Mutations at a nanobody's interface with a DUF6292 protein

A leucine on a strand of the target, a DUF6292 domain-containing protein from Pseudonocardiaceae, meets both CDR1 and the framework of the starting nanobody. Nothing here is measured in the laboratory: all structures and effects on binding are computed.

Target sequence: MELEQHGPSARGLRHYVQLVREAMGLSGDSSCVQLEPPVNAYLALEGRLSSFPALDVALTWDEENGWALAVEARCCDDLLVLSYLDSGVLPPPRTVARFAAGMLEGTLHQHPEPPRFRSAGSADDLPRQLAAYA

Starting nanobody: QVKLEESGGGLVQAGGSLRLSCAASGRTSSLNVAGWFRQTPGKERELVAAITLSSGIAHYADSVKGRFTISRDNAKSTVYLQMNSLKPEDTAVYYCAAGSGTTFRNYWGPGTQVTVSS

Here is the predicted structure of the unmutated complex.
């Protein structure tokens, strides 16, 4: 997607990510959004995987694959994806929160292959769906 | 783009050892974390070991701690998995993966079969 920095779709994405952050009970400085294609977002988690307790954990989002849970060596710099949420590119914030909790608790299986919901160049209604969150 | 290629898989008896290699080619300077996943038949891939390429700090799943060692040789753009004291339950296709902070995507190798006979 080509998004304008102050347009309704960009505001919608920032608000959607805020709603996910709030559903997780996280602070406002735990997330960032990048509007250069492929449009993406990042959300640092406070929890740890029981199997890899020394790795930092994050949620990532991009316009092609939706949400994923990843581990990182340093914040926002290096990520290895462990699992994608197979619920479409823009699932409800509570669905994302349940996915993250399940992964941290070890109750969900890992699905590290990207679901490929869309391409960044697709002519679809994702910009309109994001604008509804504005 | 980055291409990953595994080697070193094969058939080994329980208690034996294998060393897997993962050679990276292309624009490898953007890679900062690498890992080995494994997939048993009928299950999803799971992370077994991970390494921070700059520091060499390694992390392991509980099922392989003390038996497996991940390491890297940055000059060769290669990551290794030394597998000792192998058990039949270690039988899987082993995949090398590397993460890039710019795309939130793993690069994957095609996988190498490890078979541990009793």
């Amino acid at each position: 997607m080509e998004l304008e920095q102050h347009g309704p779709s960009a505001r919608g994405l920032r608000h959607y990510v805020q709603l996910v952050r709030e559903a997780m009970g996280l602070s406002g400085d735990s997330s960032c959004v990048q509007l250069e294609p492929p449009v993406n977002a990042y959300l640092a988690l406070e929890g740890r995987l029981s199997s890899f307790p020394a790795l930092d954990v994050a949620l990532t989002w991009d316009e092609e694959n939706g949400w994923a849970l990843a581990v990182e060596a340093r914040c926002c710099d290096d990520l290895l994806v462990l699992s994608y949420l197979d619920s479409g590119v823009l699932p409800p914030p509570r669905t994302v929160a349940r996915f993250a909790a399940g992964m941290l608790e070890g109750t969900l299986h890992q699905h590290p292959e990207p679901p490929r919901f869309r391409s960044a160049g697709s002519a679809d209604d994702l910009p309109r769906q994001l604008a509804a969150y504005a | 783009q980055v291409k990953l290629e595994e080697s070193g898989g094969g058939l080994v008896q329980a208690g034996g050892s294998l060393r897997l290699s993962c050679a990276a080619s292309g624009r490898t300077s953007s890679l900062n974390v690498a890992g080995w996943f494994r997939q048993t038949p009928g299950k999803e891939r799971e992370l077994v070991a991970a390494i921070t390429l700059s520091s060499g700090i390694a992390h392991y799943a509980d099922s392989v701690k003390g038996r497996f060692t991940i390491s890297r040789d940055n000059a060769k753009s290669t990551v290794y998995l030394q597998m000792n004291s192998l058990k039949p339950e270690d039988t899987a296709v082993y995949y090398c993966a590397a993460g890039s902070g710019t795309t939130f995507r793993n690069y994957w190798g095609p996988g190498t079969q490890v078979t541990v006979s009793s």

Residues are numbered sequentially along each chain, not by an antibody scheme. The leucine is target Leu80, which lies against binder Val33 and Phe37. In the binder's CDR3, Phe104 rests on target Asn40, Thr60 and Leu79, while Asn106 hydrogen-bonds to the backbone of target Val81. Each variant is made from, and compared with, the best design so far.

The first variant combines Ser55 to Asp in CDR2 with Thr102 to Gly and Arg105 to Lys in CDR3, and is expected to enhance affinity. Lys105 preserves the salt bridge to target Glu64, Gly102 begins to graze target Asp77, and position 55 has no steady contact before or after. These small changes do not explain the gain. All three mutations are carried forward.

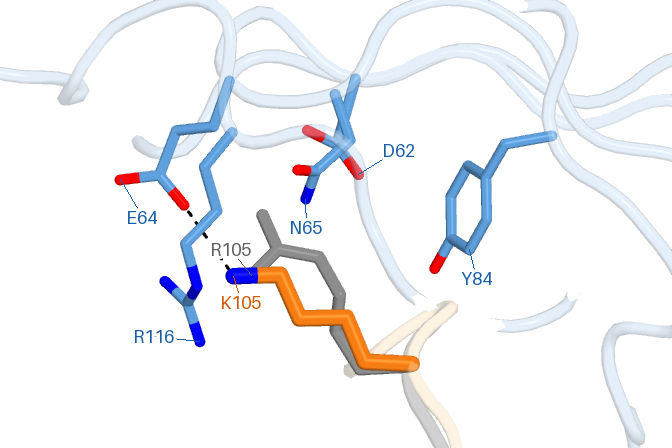
Arg105 to Lys, with the old side chain gray, the new one orange, and target residues including Glu64 and Tyr84 blue. Each close-up shows one of several predicted models, with close polar atoms joined by dashes; only those that persist from model to model count as bonds in the text.

Lys105 to Arg with Asn106 to Tyr, both in CDR3, is predicted to destabilize the complex and is dropped. Tyrosine lies against target Leu79 and Val81 but gives up asparagine's hydrogen bond to the Val81 backbone. Arginine fails to keep the salt bridge with target Glu64, so either lost polar contact could be responsible.

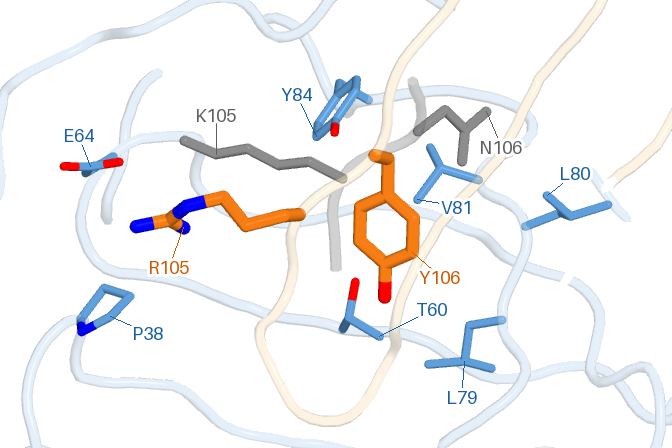
Asn106 to Tyr and Lys105 to Arg near target Glu64, Leu79 and Val81.

Predicted affinity stays about the same with Ile57 to Val in CDR2 and Gly101 to Arg in CDR3. Neither residue at 57 engages the target steadily, and arginine, like glycine, only brushes target Asp77 despite their opposite charges. Neither mutation is kept.

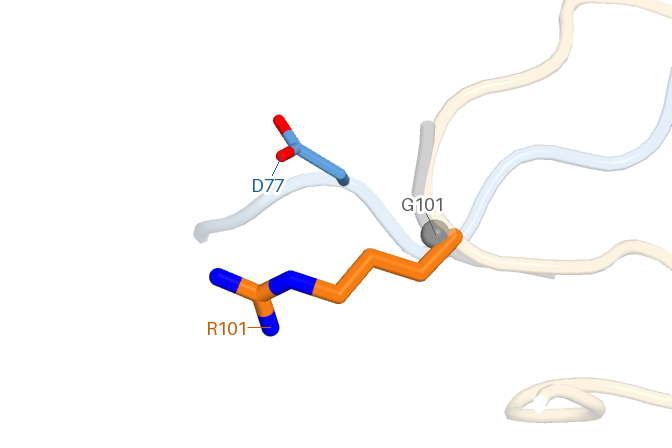
Gly101 to Arg beside target Asp77.

Ser54 to His in CDR2 is likewise expected to leave affinity essentially unchanged. Serine's hydrogen bond to target Arg74 disappears and histidine makes no lasting contact in its place, which suggests that this bond contributes little. Serine stays.

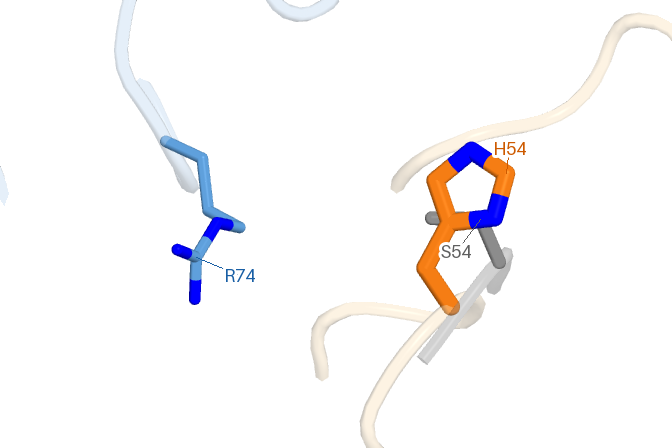
Ser54 to His beside target Arg74.

Pairing Ala50 to Asn in CDR2 with Phe104 to Val in CDR3 is expected to reduce affinity. Valine still meets target Thr60 and Leu79 but loses the ring's contacts with Asn40 and Ala41, while Asn50 only skims target Leu55, Ala73 and Leu80. Reduced packing is a plausible cause, though the two effects cannot be separated. The variant is set aside.

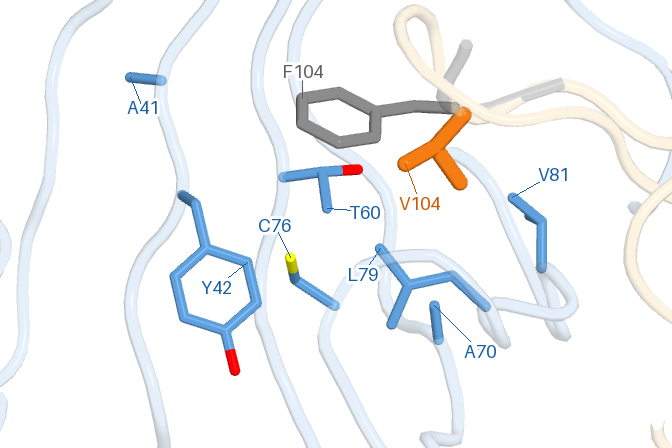
Phe104 to Val among target Ala41, Thr60, Leu79 and Val81.

Asn32 to Ser in CDR1, together with Gly99 to Ala in CDR3, is predicted to stabilize the complex. Serine keeps a hydrogen bond to target Asp78 but sheds asparagine's other contacts, and position 99 remains marginal to target Leu79 and Leu80. In the framework, binder Glu44 and Arg45 gain hydrogen bonds to target His109 and Gln110, and binder Asp62 meets target Pro53, although Arg45 loses its salt bridge to target Glu113. The benefit may therefore come from a shift in how the nanobody sits. Both mutations are retained.

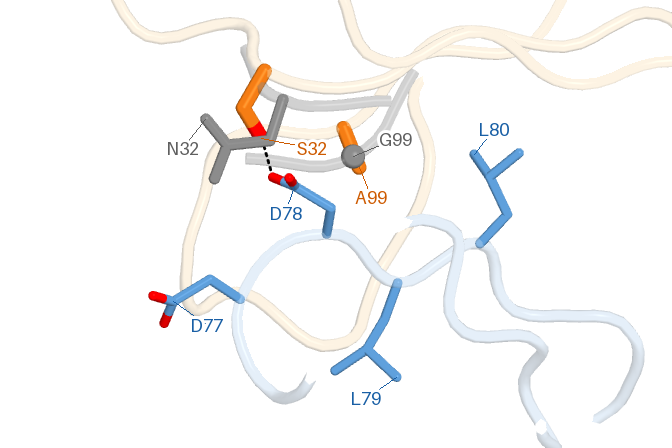
Asn32 to Ser and Gly99 to Ala along target Asp77 through Leu80.

A large reduction in affinity is expected from Ala98 to Arg with Phe104 to Leu, both in CDR3. Leucine loses the ring's contacts with target Trp61 and Leu79. Arginine brings bulk and charge near the nonpolar target Leu80 without gaining a contact, and binder Ser32 loses its bond to target Asp78. The pair is discarded.

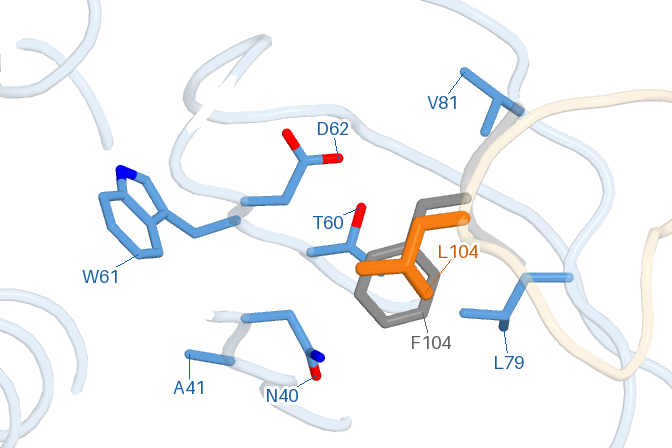
Phe104 to Leu among target Asn40, Thr60, Trp61 and Leu79.

The variant carrying Val33 to Trp and Ala34 to Tyr in CDR1, plus Phe104 to Asn, is predicted to destabilize the complex greatly and is rejected. Tryptophan reaches further than valine, onto target Leu55, Glu72 and Ala73, while Tyr34 finds no steady partner. Asn104 hydrogen-bonds to target Thr60 and Asp62 but leaves Trp61 and Leu79. The added contacts may be outweighed by lost nonpolar packing or by crowding in CDR1.

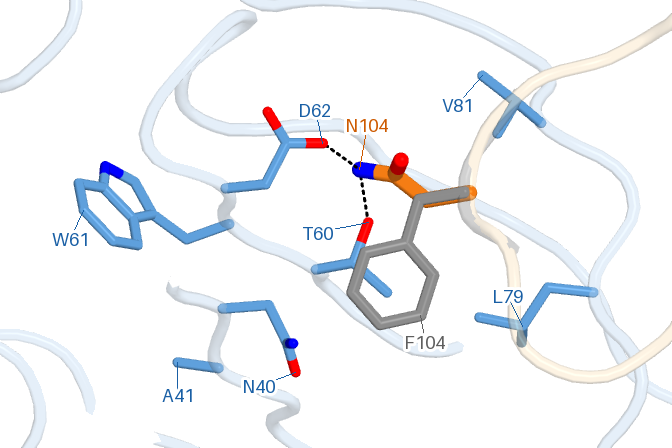
Phe104 to Asn near target Thr60, Trp61, Asp62 and Leu79.

Three CDR3 mutations, Gly102 to Thr, Thr103 to Ser and Asn106 to Thr, are together expected to reduce affinity sharply. In the best design so far, Gly102 shares a backbone hydrogen bond with target Asp77, and threonine loses it. Ser103 gives up a faint contact with target Leu79, while Thr106 keeps the bond to the target Val81 backbone but no longer rests against Leu80 and Val81. The loop seems to loosen at several points, and none of the three is kept.

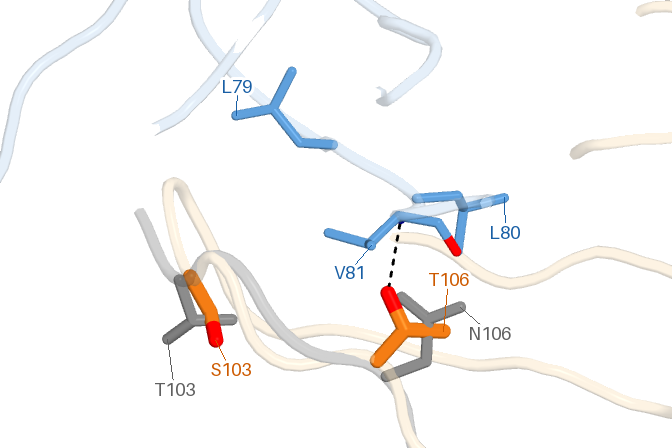
Asn106 to Thr and Thr103 to Ser beside target Leu79, Leu80 and Val81.

On its own, Phe104 to Leu is predicted to destabilize the complex. The contact with target Thr60 and the backbone hydrogen bond to target Tyr84 survive, but packing against Asn40, Trp61 and Leu79 does not. A broad aromatic ring apparently covers this patch better than a smaller branched chain, so phenylalanine stays. The heavier penalty when Ala98 to Arg is also present suggests that the arginine adds a cost of its own.

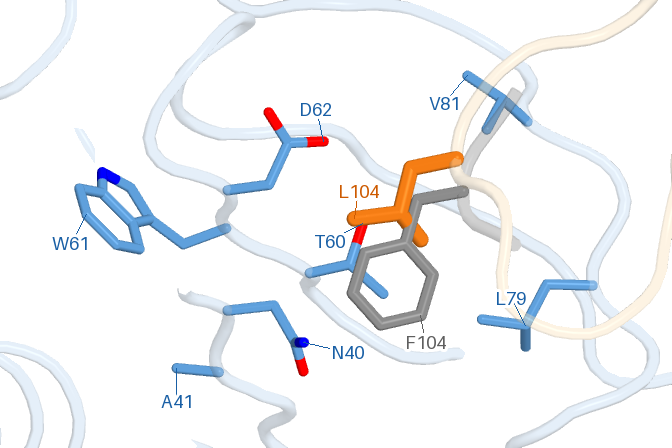
Phe104 to Leu with target Asn40, Thr60, Trp61 and Leu79.

Gly35 to Leu in CDR1 with Ser54 to Tyr in CDR2 is expected to reduce affinity severely. Beforehand, Gly35 lightly touches target Leu80 and Ser54 hydrogen-bonds to target Arg74. The variant cannot be placed reliably on the target, so there are no new contacts to interpret, and it is dropped.

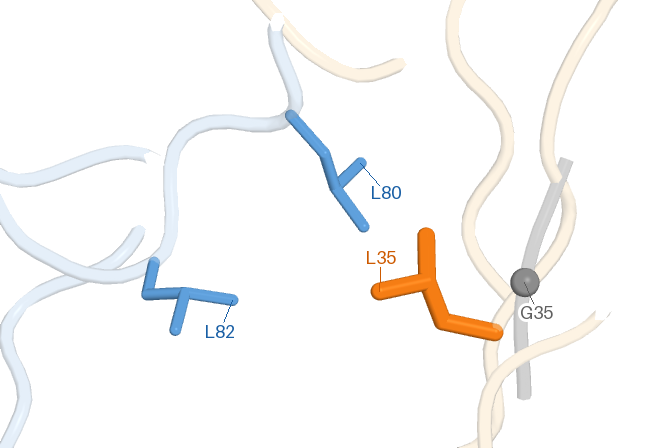
Gly35 to Leu with target Leu80 and Leu82.

Marked destabilization of the complex is predicted for His59 to Ile in CDR2 with Gly102 to Asn in CDR3. Isoleucine preserves histidine's packing against target Phe52 and Leu55, whereas Asn102 loses the backbone bond to target Asp77. That loss echoes the Thr102 variant, but binder Ser54 and Asp62 also lose contacts, and neither mutation is isolated. Both are discarded.

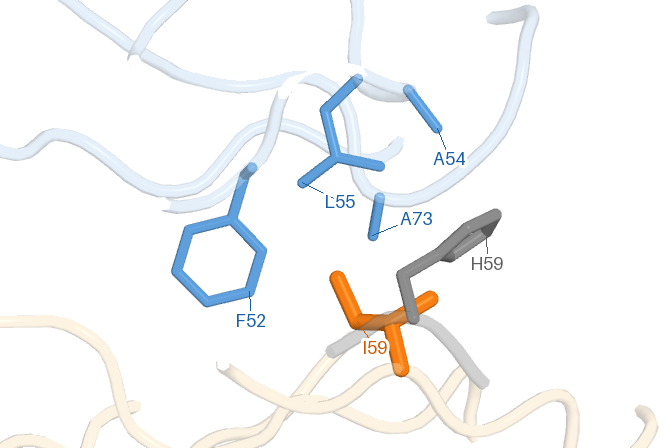
His59 to Ile near target Phe52, Ala54 and Leu55.

With Ser100 to His and Gly102 to Phe in CDR3, the complex is predicted to be about as stable as before. Position 100 still only grazes target Asp77, while Phe102 keeps the backbone bond to that residue and also leans against it. Position 102 can thus accept a large side chain, perhaps provided that the bond survives. The best design so far is unchanged.

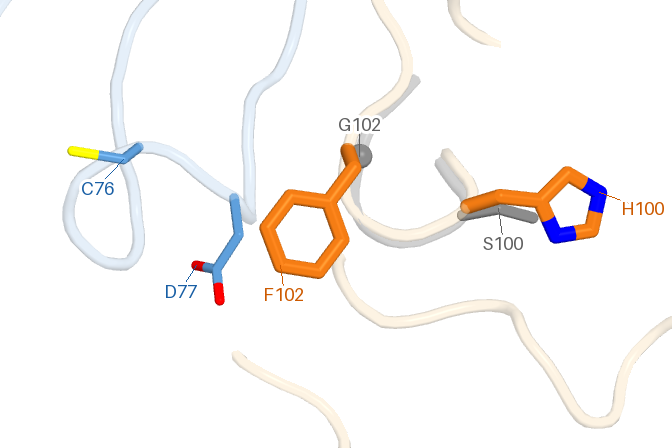
Gly102 to Phe and Ser100 to His beside target Cys76 and Asp77.

Ser32 to Gly in CDR1 and Thr103 to Gly in CDR3 are jointly expected to reduce affinity. Without its hydroxyl, position 32 loses the hydrogen bond to target Asp78, while position 103 keeps only its faint contact with target Leu79. The missing bond or added loop flexibility could account for the result, and neither glycine is adopted.

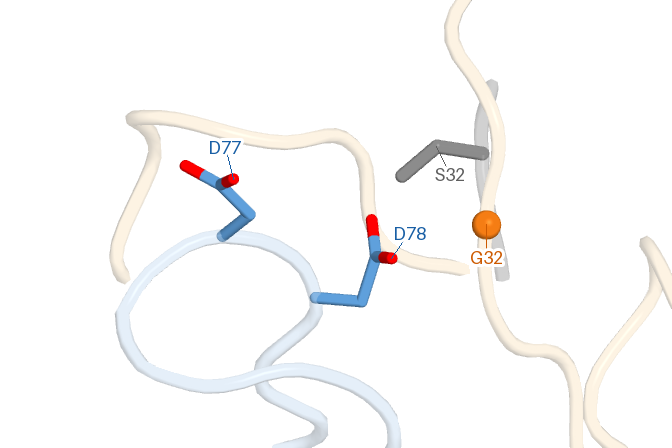
Ser32 to Gly beside target Asp77 and Asp78.

The single CDR1 mutation Gly35 to Ser is predicted to destabilize the complex strongly. Serine presses against target Leu80, which glycine hardly reaches, while binder Glu44 and Arg45 lose their hydrogen bonds to target His109 and Gln110. Even a small side chain here may change how the framework sits on the target. Glycine is retained.

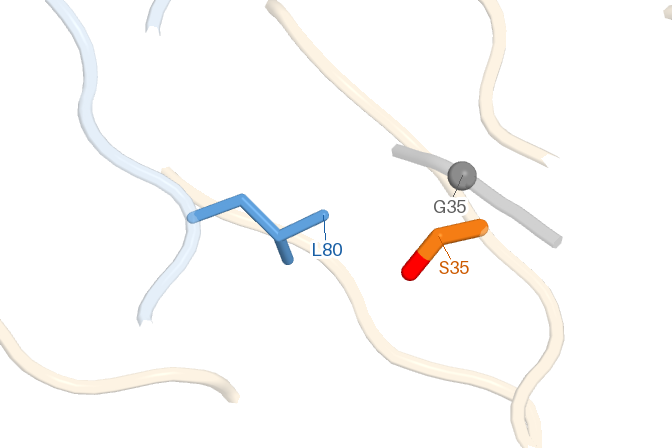
Gly35 to Ser facing target Leu80.

His59 to Lys in CDR2 is expected to enhance affinity and is carried forward. Lysine keeps the contacts with target Phe52 and Leu55 and adds Ala54, and binder Asp62 gains a backbone hydrogen bond with target Ser51. No salt bridge appears, so the benefit plausibly comes from the fit of lysine's long, flexible chain along this nonpolar patch.

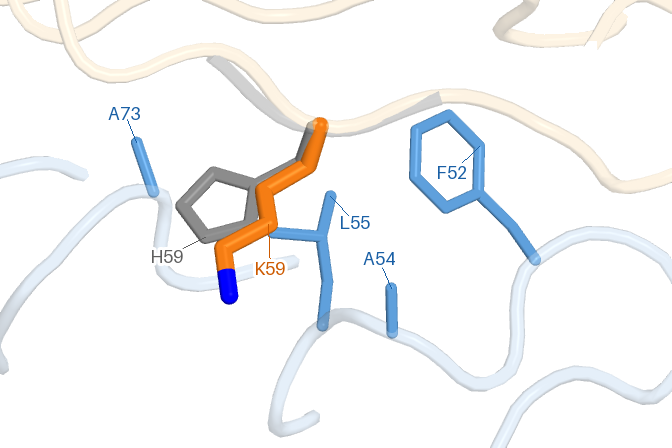
His59 to Lys near target Phe52, Ala54 and Leu55.

Changing Asp55 to Phe in CDR2 is predicted to destabilize the complex. Although it initially lacks a steady partner, Asp55 forms a salt bridge with target Arg74 in the best design so far. Phenylalanine lies against the same arginine but cannot pair with its charge, which probably explains the loss. Aspartate stays.

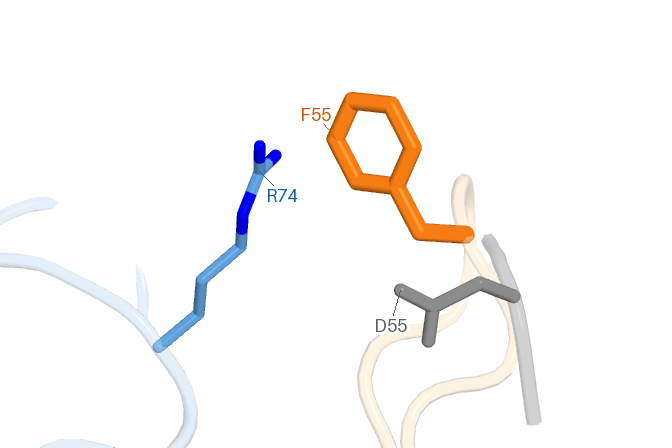
Asp55 to Phe beside target Arg74.

Made alone, Gly35 to Leu is expected to reduce affinity greatly and is rejected. Leucine settles against target Leu80, as do binder Phe37 and Ala99, but binder Val33 loses its hold on target Asp78 and Leu80, and binder Asp62 loses its bond to target Ser51. As with serine, a side chain here seems to occupy space that the interface needs in order to close.

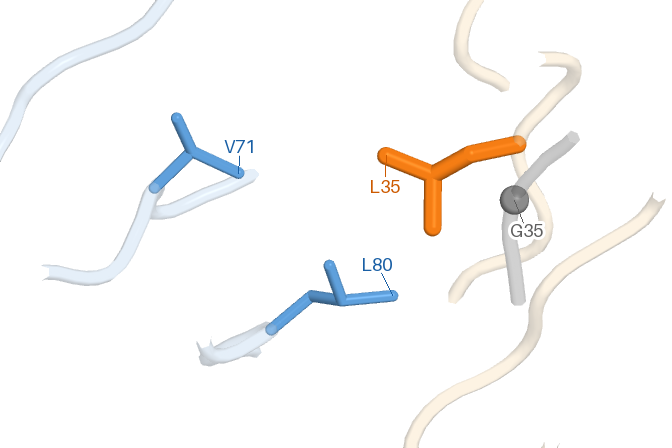
Gly35 to Leu near target Val71 and Leu80.

The best design overall is the His59 to Lys variant, which also carries Asn32 to Ser, Ser55 to Asp, Gly99 to Ala, Thr102 to Gly and Arg105 to Lys. Together these mutations are expected to enhance affinity greatly over the starting nanobody, and the interface is modelled with confidence.

Final nanobody: QVKLEESGGGLVQAGGSLRLSCAASGRTSSLSVAGWFRQTPGKERELVAAITLSDGIAKYADSVKGRFTISRDNAKSTVYLQMNSLKPEDTAVYYCAAASGGTFKNYWGPGTQVTVSS

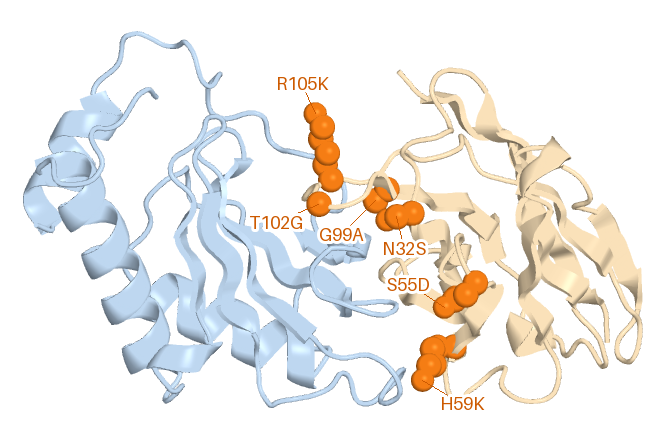
The whole final complex, with the target pale blue, the binder pale orange, and side chains that differ from the start as orange spheres.

Against this target, the predictions favor a binder with phenylalanine at 104 to cover target Asn40, Thr60, Trp61 and Leu79, and glycine at 35 to leave room for target Leu80. In CDR2 they favor lysine at 59 along target Phe52, Ala54 and Leu55, and aspartate at 55 opposite target Arg74. Single mutations support each of these choices. Combined mutations point, less certainly, to a small hydrogen-bonding residue at 32 for target Asp78, a residue at 102 that preserves the backbone bond to target Asp77, and asparagine at 106 for target Val81. The binder's framework completes the interface, notably through Glu44 and Arg45 at target His109 and Gln110, though it is not mutated here. The predictions disfavor adding a side chain at 35, shrinking the one at 104, placing arginine at 98, and trading the salt bridge at 55 for nonpolar contact.